Side-chain replacements in a minibinder against EcpR

The target was the HTH-type transcriptional regulator EcpR from Escherichia coli.

Target sequence: MTWQSDYSRDYEVKNHMECQNRSDKYIWSPHDAYFYKGLSELIVDIDRLIYLSLEKIRKDFVFINLSTDSLSEFINRDNEWLSAVKGKQVVLIAARKSEALANYWYYNSNIRGVVYAGLSRDIRKELVYVINGRFLRKDIKKDKITDREMEIIRMTAQGMQPKSIARIENCSVKTVYTHRRNAEAKLYSKIYKLVQ

Starting binder sequence: ESIEELEDLLGDDDANLVAVSLMSAVKSRLSPKVYERAQKKILRKLAAIKEANGGVPLKTALKIIRSVLNTESGGNFSDIVNAYAKKLGINLDD

Folding the sequences together gives this model.
Amino acid sequence: MTWQSDYSRDYEVKNHMECQNRSDKYIWSPHDAYFYKGLSELIVDIDRLIYLSLEKIRKDFVFINLSTDSLSEFINRDNEWLSAVKGKQVVLIAARKSEALANYWYYNSNIRGVVYAGLSRDIRKELVYVINGRFLRKDIKKDKITDREMEIIRMTAQGMQPKSIARIENCSVKTVYTHRRNAEAKLYSKIYKLVQ
Amino acid sequence: ESIEELEDLLGDDDANLVAVSLMSAVKSRLSPKVYERAQKKILRKLAAIKEANGGVPLKTALKIIRSVLNTESGGNFSDIVNAYAKKLGINLDD
């Protein structure tokens, strides 16, 4: 057994955030170790170009992987993970399917910024900009999940039928389908696929 | 030329990223008008060098940032720029 000088192993139960059990504690990627390693290495690489020290970034920041295949933990438990990162400089790393959700959380929570990771994106530049507080919204910003759409997403992700959702929301079933369709267009995916 | 356009011309160049970081570090020490003027002048100079030479050496970028900050502010930003250069292993005065 390899010796660890980190005393946190005996107190993992005290730490209610599962992602905080990682040695760096500043990257939340519980189901994607390759993303975790890749982002950690990228942050170390850009540290030479940032006035803010790597130690301060590790202390004050949390980088959250929204580029994973499943968003179930983030959608079903958003009050929990948002509470768990309170007081941190939170950066969301979004893929195309999660951009509209990341935008929803940016406008509705204390999020420092969003990095829009894609095949043609300058993720290195976006990271440096966001870390330095330069996340600016433009008039032609990407789609955002609306408050009503997010309510529909949560209830759909919990397996609730459209008729039951309509009764809770005091609207027609047609209205529920319309909001769901609009949300799924913004997510480039059916809701049930995002939460598997 | 807007600041955004100049930053797009520089792209992912290390000189642009260094300028963003240093300007962020000094922002609270400058009036908004001086900050914007200094930022634009720095980016114009870096973009011109990139156009002429295909890139911007980091030492050159740091010297430009130091010079423009001191000139436009009337203050002294040499210590903060020199400390950052030292982090990068760069001596600006040799």
């Amino acid at each position: 057994m390899t010796w660890q000088s980190d005393y946190s192993r005996d107190y993992e139960v005290k730490n209610h955030m599962e992602c905080q059990n990682r040695s760096d504690k500043y990257i939340w990627s519980p189901h994607d170790a390759y993303f975790y390693k890749g982002l950690s290495e990228l942050i170390v690489d850009i540290d030479r170009l940032i006035y803010l020290s790597l130690e301060k970034i590790r202390k004050d920041f949390v980088f959250i992987n929204l580029s994973t295949d499943s968003l179930s933990e983030f959608i079903n438990r958003d009050n929990e993970w948002l509470s768990a990162v309170k007081g941190k400089q939170v950066v969301l790393i979004a893929a195309r399917k999660s951009e509209a959700l990341a935008n929803y959380w940016y406008y509705n929570s204390n999020i420092r910024g969003v990095v829009y990771a894609g095949l043609s994106r300058d993720i290195r530049k976006e990271l440096v900009y966001v870390i330095n507080g330069r996340f600016l919204r433009k008039d032609i910003k990407k789609d955002k999940i609306t408050d009503r759409e997010m309510e529909i997403i949560r209830m759909t992700a919990q397996g609730m039928q459209p008729k039951s959702i309509a009764r809770i929301e005091n609207c027609s079933v047609k209205t529920v389908y319309t909001h769901r369709r609009n949300a799924e267009a913004k997510l480039y995916s059916k809701i049930y696929k995002l939460v598997q | 030329e807007s600041i955004e356009e100049l930053e797009d011309l520089l792209g992912d160049d290390d000189a642009n990223l260094v300028a963003v970081s240093l300007m962020s570090a000094v922002k609270s020490r400058l009036s908004p008008k001086v900050y914007e003027r200094a930022q634009k002048k720095i980016l114009r100079k870096l973009a011109a060098i990139k156009e002429a030479n295909g890139g911007v050496p980091l030492k050159t970028a740091l010297k430009i940032i130091r010079s423009v900050l001191n000139t436009e502010s009337g203050g002294n930003f040499s210590d903060i720029v020199n400390a950052y250069a030292k982090k990068l292993g760069i001596n600006l005065d040799d």

Every structure and outcome here came from computation, and none was measured in an experiment.

The first mutant put valine in place of the binder's Leu17, and predicted affinity fell far below that of the starting design. From helix 2, the leucine had rested against the target's Leu49, Lys125 and Val128. The mutant could not be placed reliably, but the shorter valine probably failed to fill this largely nonpolar patch.

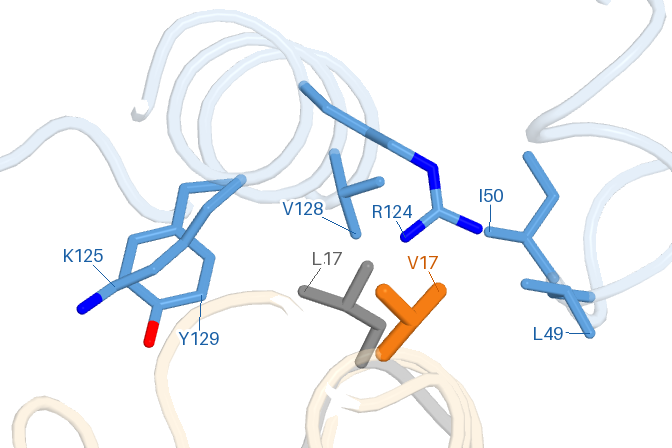
Valine (orange) in place of binder Leu17 (gray), with target residues in blue, including Leu49, Lys125 and Val128. Only one of the repeated predictions is pictured each time, with dashes for its possible hydrogen bonds; the text follows the consensus of the predictions, so the two can differ.

With threonine in place of Ser21, tyrosine of Gln39, serine of Gly55 and aspartate of Ser78, the binder was predicted to bind worse. Ser21, on helix 2, had touched the target's Ile50 and hydrogen-bonded to the Tyr51 backbone; threonine bonded instead to the Leu49 backbone and Asn132. The other positions made little or no contact, so crowding by the added methyl was a plausible but unproven cause.

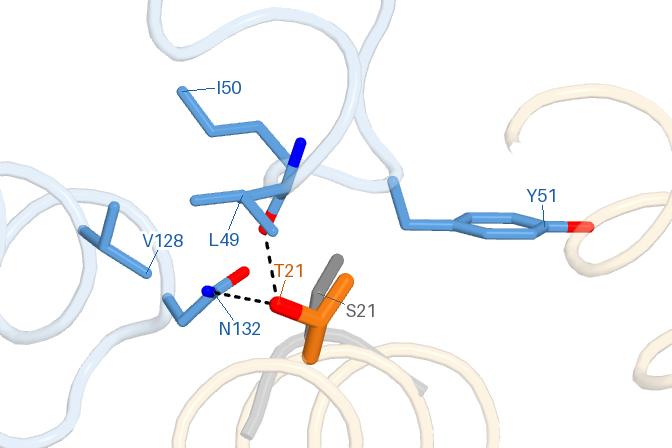
Threonine in place of binder Ser21, near target Leu49, Ile50, Tyr51 and Asn132.

Glutamate in place of the binder's Ala48, serine of Thr71 and phenylalanine of Tyr84 sent computed binding sharply down. Only Tyr84, on helix 5, had made steady contact, covering target residues Leu49 to Tyr51 and hydrogen-bonding to their backbone. Phenylalanine lacks the hydroxyl, but with three replacements and no trustworthy complex, the cause stayed open.

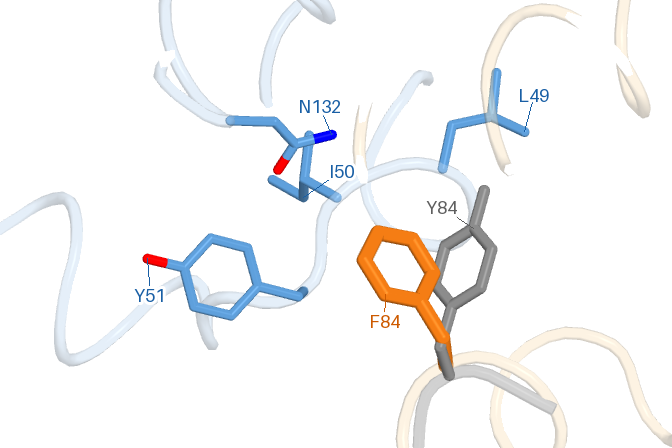
Phenylalanine in place of binder Tyr84, with the old binder laid onto the new pose, near target Leu49, Ile50 and Tyr51.

Aspartate in place of Gly11, serine of Leu17, methionine of Val18 and glutamate of Tyr84 greatly reduced predicted binding. The binder's Leu17, Val18 and Tyr84 had all met the target's Leu49. No dependable arrangement emerged, perhaps because two of these contacts now fell to strongly polar side chains.

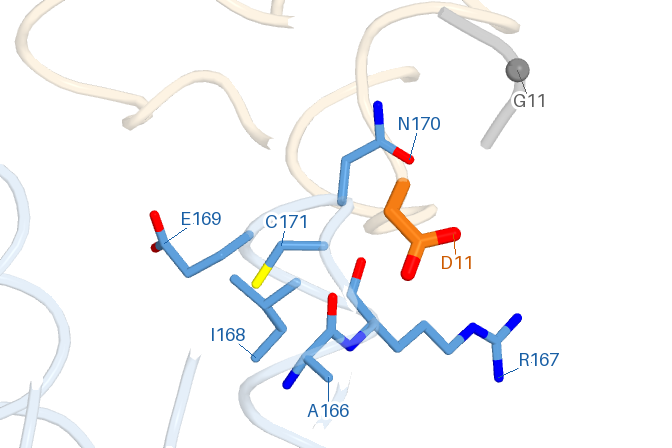
Aspartate in place of binder Gly11, with the old binder laid onto the new pose, and target residues Ala166 to Cys171.

A mutant with aspartate in place of Glu4, tyrosine of Gln39, phenylalanine of Tyr84 and asparagine of Leu88 was predicted to bind worse. Asp4 formed a salt bridge to the target's Arg134, and Asn88 hydrogen-bonded to its Arg48. However, the binder's Glu7 lost its own bridge to Arg134, and Phe84 lost the tyrosine's backbone bonds and its contact with target Leu49. These losses may have outweighed the gains.

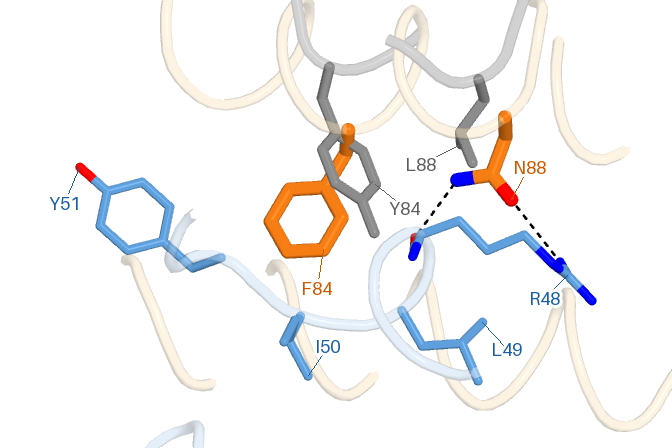
Phenylalanine and asparagine in place of binder Tyr84 and Leu88, beside target residues Arg48 to Tyr51.

With isoleucine in place of the binder's Leu17, histidine of Val20, glycine of Thr71 and methionine of Tyr84, predicted affinity fell steeply. Val20 had leaned on the target's Tyr129, where histidine may have been too large, and glycine could have loosened helix 4. The complex was too uncertain to separate these possibilities.

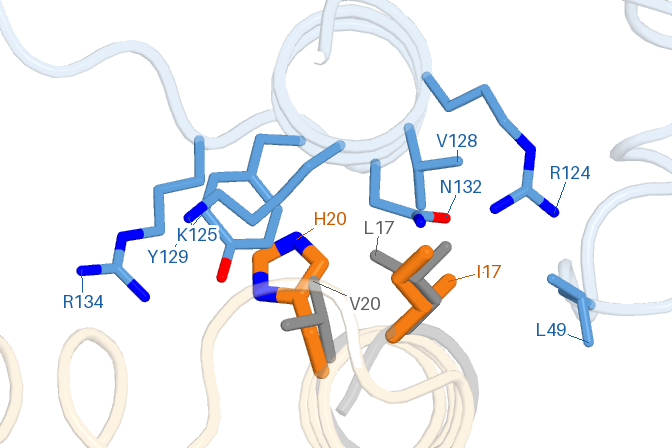
Isoleucine and histidine in place of binder Leu17 and Val20, near target Leu49, Val128 and Tyr129.

Leucine in place of the binder's Asn16, threonine of Val34, tyrosine of Gln39 and lysine of Glu51 left predicted binding essentially unchanged. Asn16 had hydrogen-bonded to the target's Tyr129, which Leu16 and Tyr39 merely grazed, so that bond seemed dispensable. The starting sequence remained the best design so far.

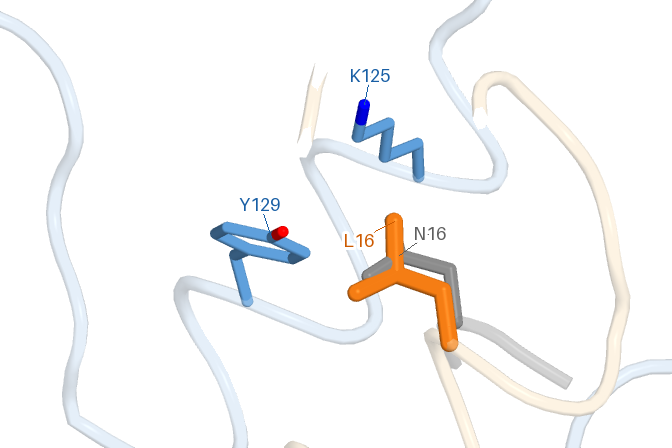
Leucine in place of binder Asn16, beside target Lys125 and Tyr129.

Phenylalanine in place of Val20, leucine of Ala25 and tyrosine of Gln39 gave a binder predicted to bind far worse. The small Val20 and Ala25 had sat against the target's Tyr129 and Tyr51, respectively. Enlarging both may have held helix 2 away from those rings, although there was no reliable structure to show it.

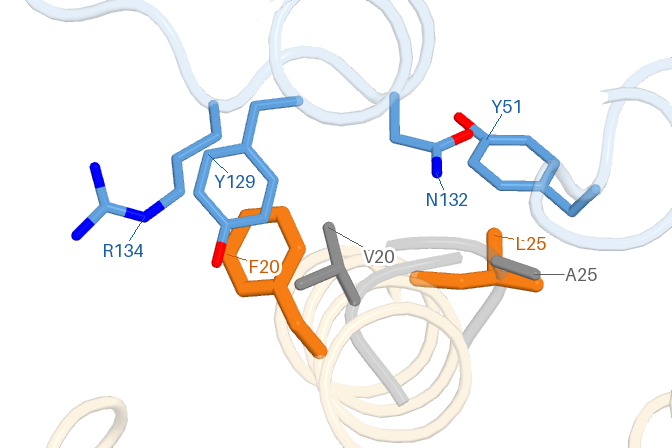
Phenylalanine and leucine in place of binder Val20 and Ala25, near target Tyr51 and Tyr129.

Histidine in place of the binder's Lys87, on its own, drove computed binding far down. This helix 5 lysine had formed a salt bridge with the target's Asp47 and hydrogen bonds to the backbone of Asp47 and Ile50. Histidine, shorter and mostly uncharged, probably could not do the same, and the mutant found no convincing position.

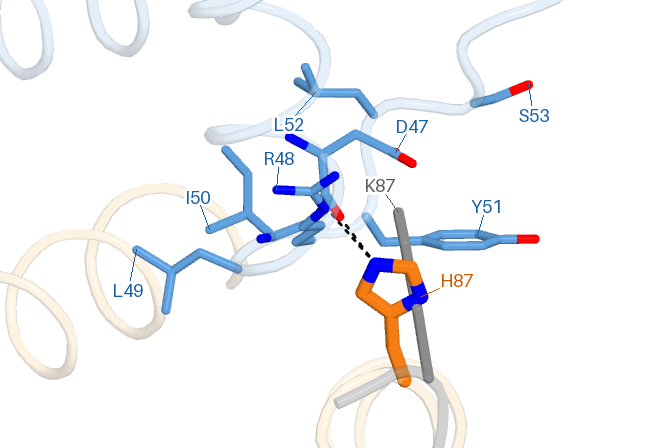
Histidine in place of binder Lys87, beside target residues Asp47 to Ser53.

Tyrosine in place of the binder's Glu4 slightly improved predicted binding. On helix 1, the glutamate had touched the target's Lys138, whereas the ring lay against Arg134 and Leu136, perhaps burying a little more surface. This mutant became the best design so far.

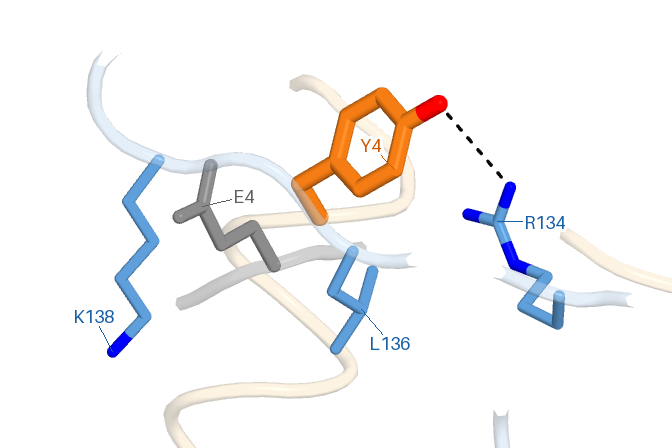
Tyrosine in place of binder Glu4, near target Arg134, Leu136 and Lys138.

On that background, leucine in place of Asn16, phenylalanine of Val20, tyrosine of Gln39 and alanine of Lys86 lowered predicted affinity. Phe20 reached beyond the target's Tyr129 to Val128, Asn132 and Arg134, but the binder's Leu17 lost contact with Tyr129, and its Ser24 lost a bond to the Asn132 backbone. The ring may have gained contacts at its neighbours' expense, and the mutant was dropped.

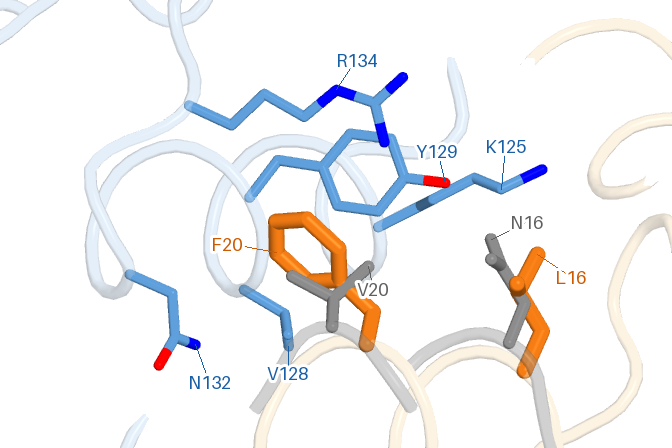
Phenylalanine and leucine in place of binder Val20 and Asn16, near target Lys125, Tyr129 and Asn132.

With isoleucine alone in place of the binder's Ser21, predicted binding was greatly reduced. Serine had fitted closely against the target's Ile50 and the Tyr51 backbone. The new complex was unreliable, but together with the threonine mutant it suggested little room here for a branched side chain.

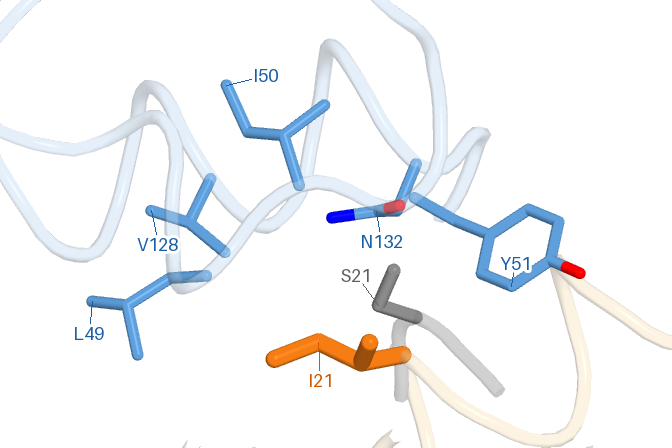
Isoleucine in place of binder Ser21, near target Ile50, Tyr51 and Asn132.

Aspartate in place of Tyr4, leucine of Asn16, isoleucine of Leu17 and methionine of Tyr84 left computed binding about level with the best design so far. The binder shifted, losing salt bridges to the target's Arg124 and Arg134 and gaining one to Lys125. Ile17 kept most of leucine's contacts, and Met84 covered target residues Leu49 to Tyr51 without hydrogen bonds. Both were thus tolerable in this combination, though nothing was carried forward.

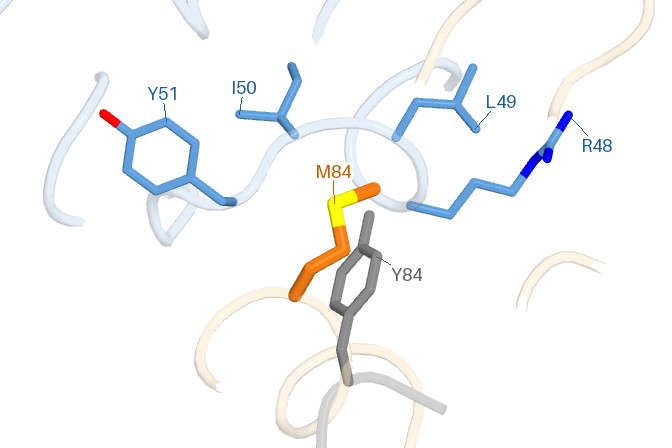
Methionine in place of binder Tyr84, beside target residues Arg48 to Tyr51.

With aspartate in place of Tyr4, leucine of Asn16, tyrosine of Gln39 and asparagine of Leu88, the binder's predicted affinity rose. Tyr39, on helix 3, now hydrogen-bonded to the target's Arg134, and Asn88 added a bond to the backbone of target Arg48, while Asp4 and Leu16 made little or no contact. The new bonds may have helped, but each replacement had also appeared in mutants that brought no gain, so none could take the credit alone. All four were kept.

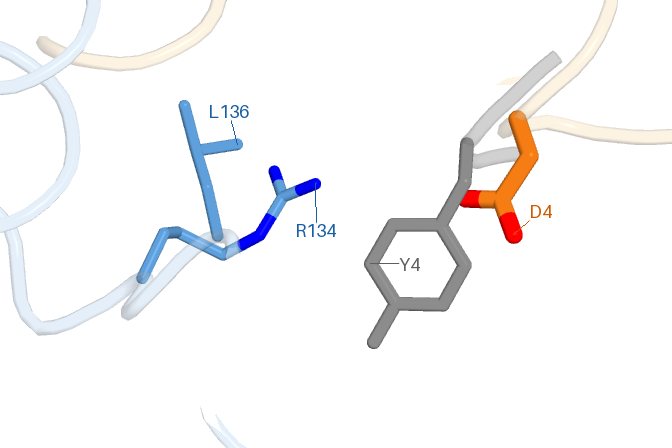
Aspartate in place of binder Tyr4, with target Arg134 and Leu136.

Aspartate in place of the binder's Thr60, arginine of Lys63 and leucine of Tyr84 took computed binding up. Leu84 gave up the tyrosine's contacts with the target's Arg48 and Tyr51 and nestled against Leu49 and Ile50, while the binder's Lys87 and Asn88 gained contacts with Arg48. The smaller side chain may have let helix 5 settle better, although the two helix 4 replacements, away from the interface, could also have contributed. This became the best design so far.

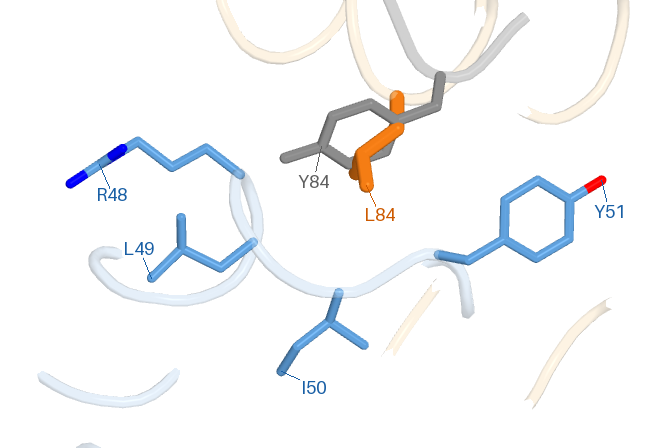
Leucine in place of binder Tyr84, beside target residues Arg48 to Tyr51.

Phenylalanine in place of the binder's Glu7 reduced predicted binding. The ring touched the target's Tyr129 and Arg134 but could not replace glutamate's salt bridge to the arginine, and the binder's Asp14 also lost its bridge to target Arg124. Charge appeared to suit this position better than bulk, and Glu7 stayed.

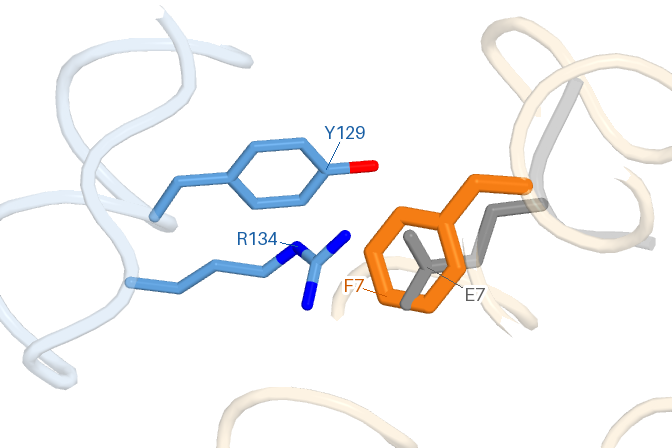
Phenylalanine in place of binder Glu7, beside target Tyr129 and Arg134.

The best design overall carried Asp4, Leu16, Tyr39, Asp60, Arg63, Leu84 and Asn88. It was predicted to bind far better than the start, with a confidently modelled interface.

Final binder sequence: ESIDELEDLLGDDDALLVAVSLMSAVKSRLSPKVYERAYKKILRKLAAIKEANGGVPLKDALRIIRSVLNTESGGNFSDIVNALAKKNGINLDD

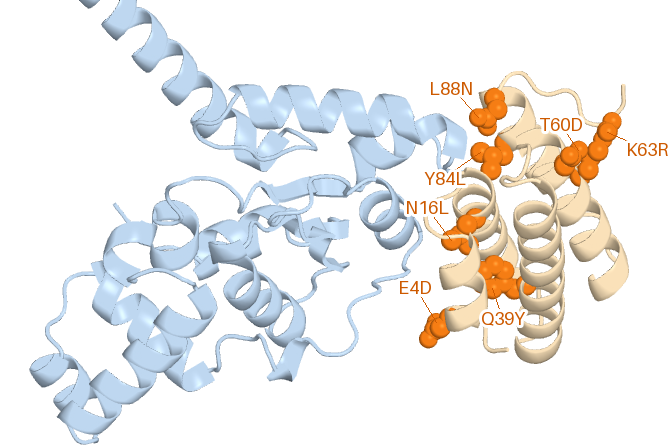
The final complex, with the target pale blue, the binder pale orange and side chains that differ from the start as orange spheres.

The predictions favored a binder that met both the target's Asp47 to Leu52 stretch and its Arg124 to Arg134 stretch with compact side chains flanked by complementary charges. On binder helix 2, that meant leucine at 17, serine at 21 and probably small residues at 20 and 25. On helix 5, they favored lysine at 87 for the target's Asp47 and, in combination with other replacements, a nonpolar leucine at 84 and a hydrogen-bonding asparagine at 88. Glutamate at binder position 7 suited the target's Arg134, while positions 4 and 16 were more forgiving. The clearest things to avoid were shortening Leu17, putting a bulky branched residue at 21, and giving up the charged side chains of Lys87 or Glu7.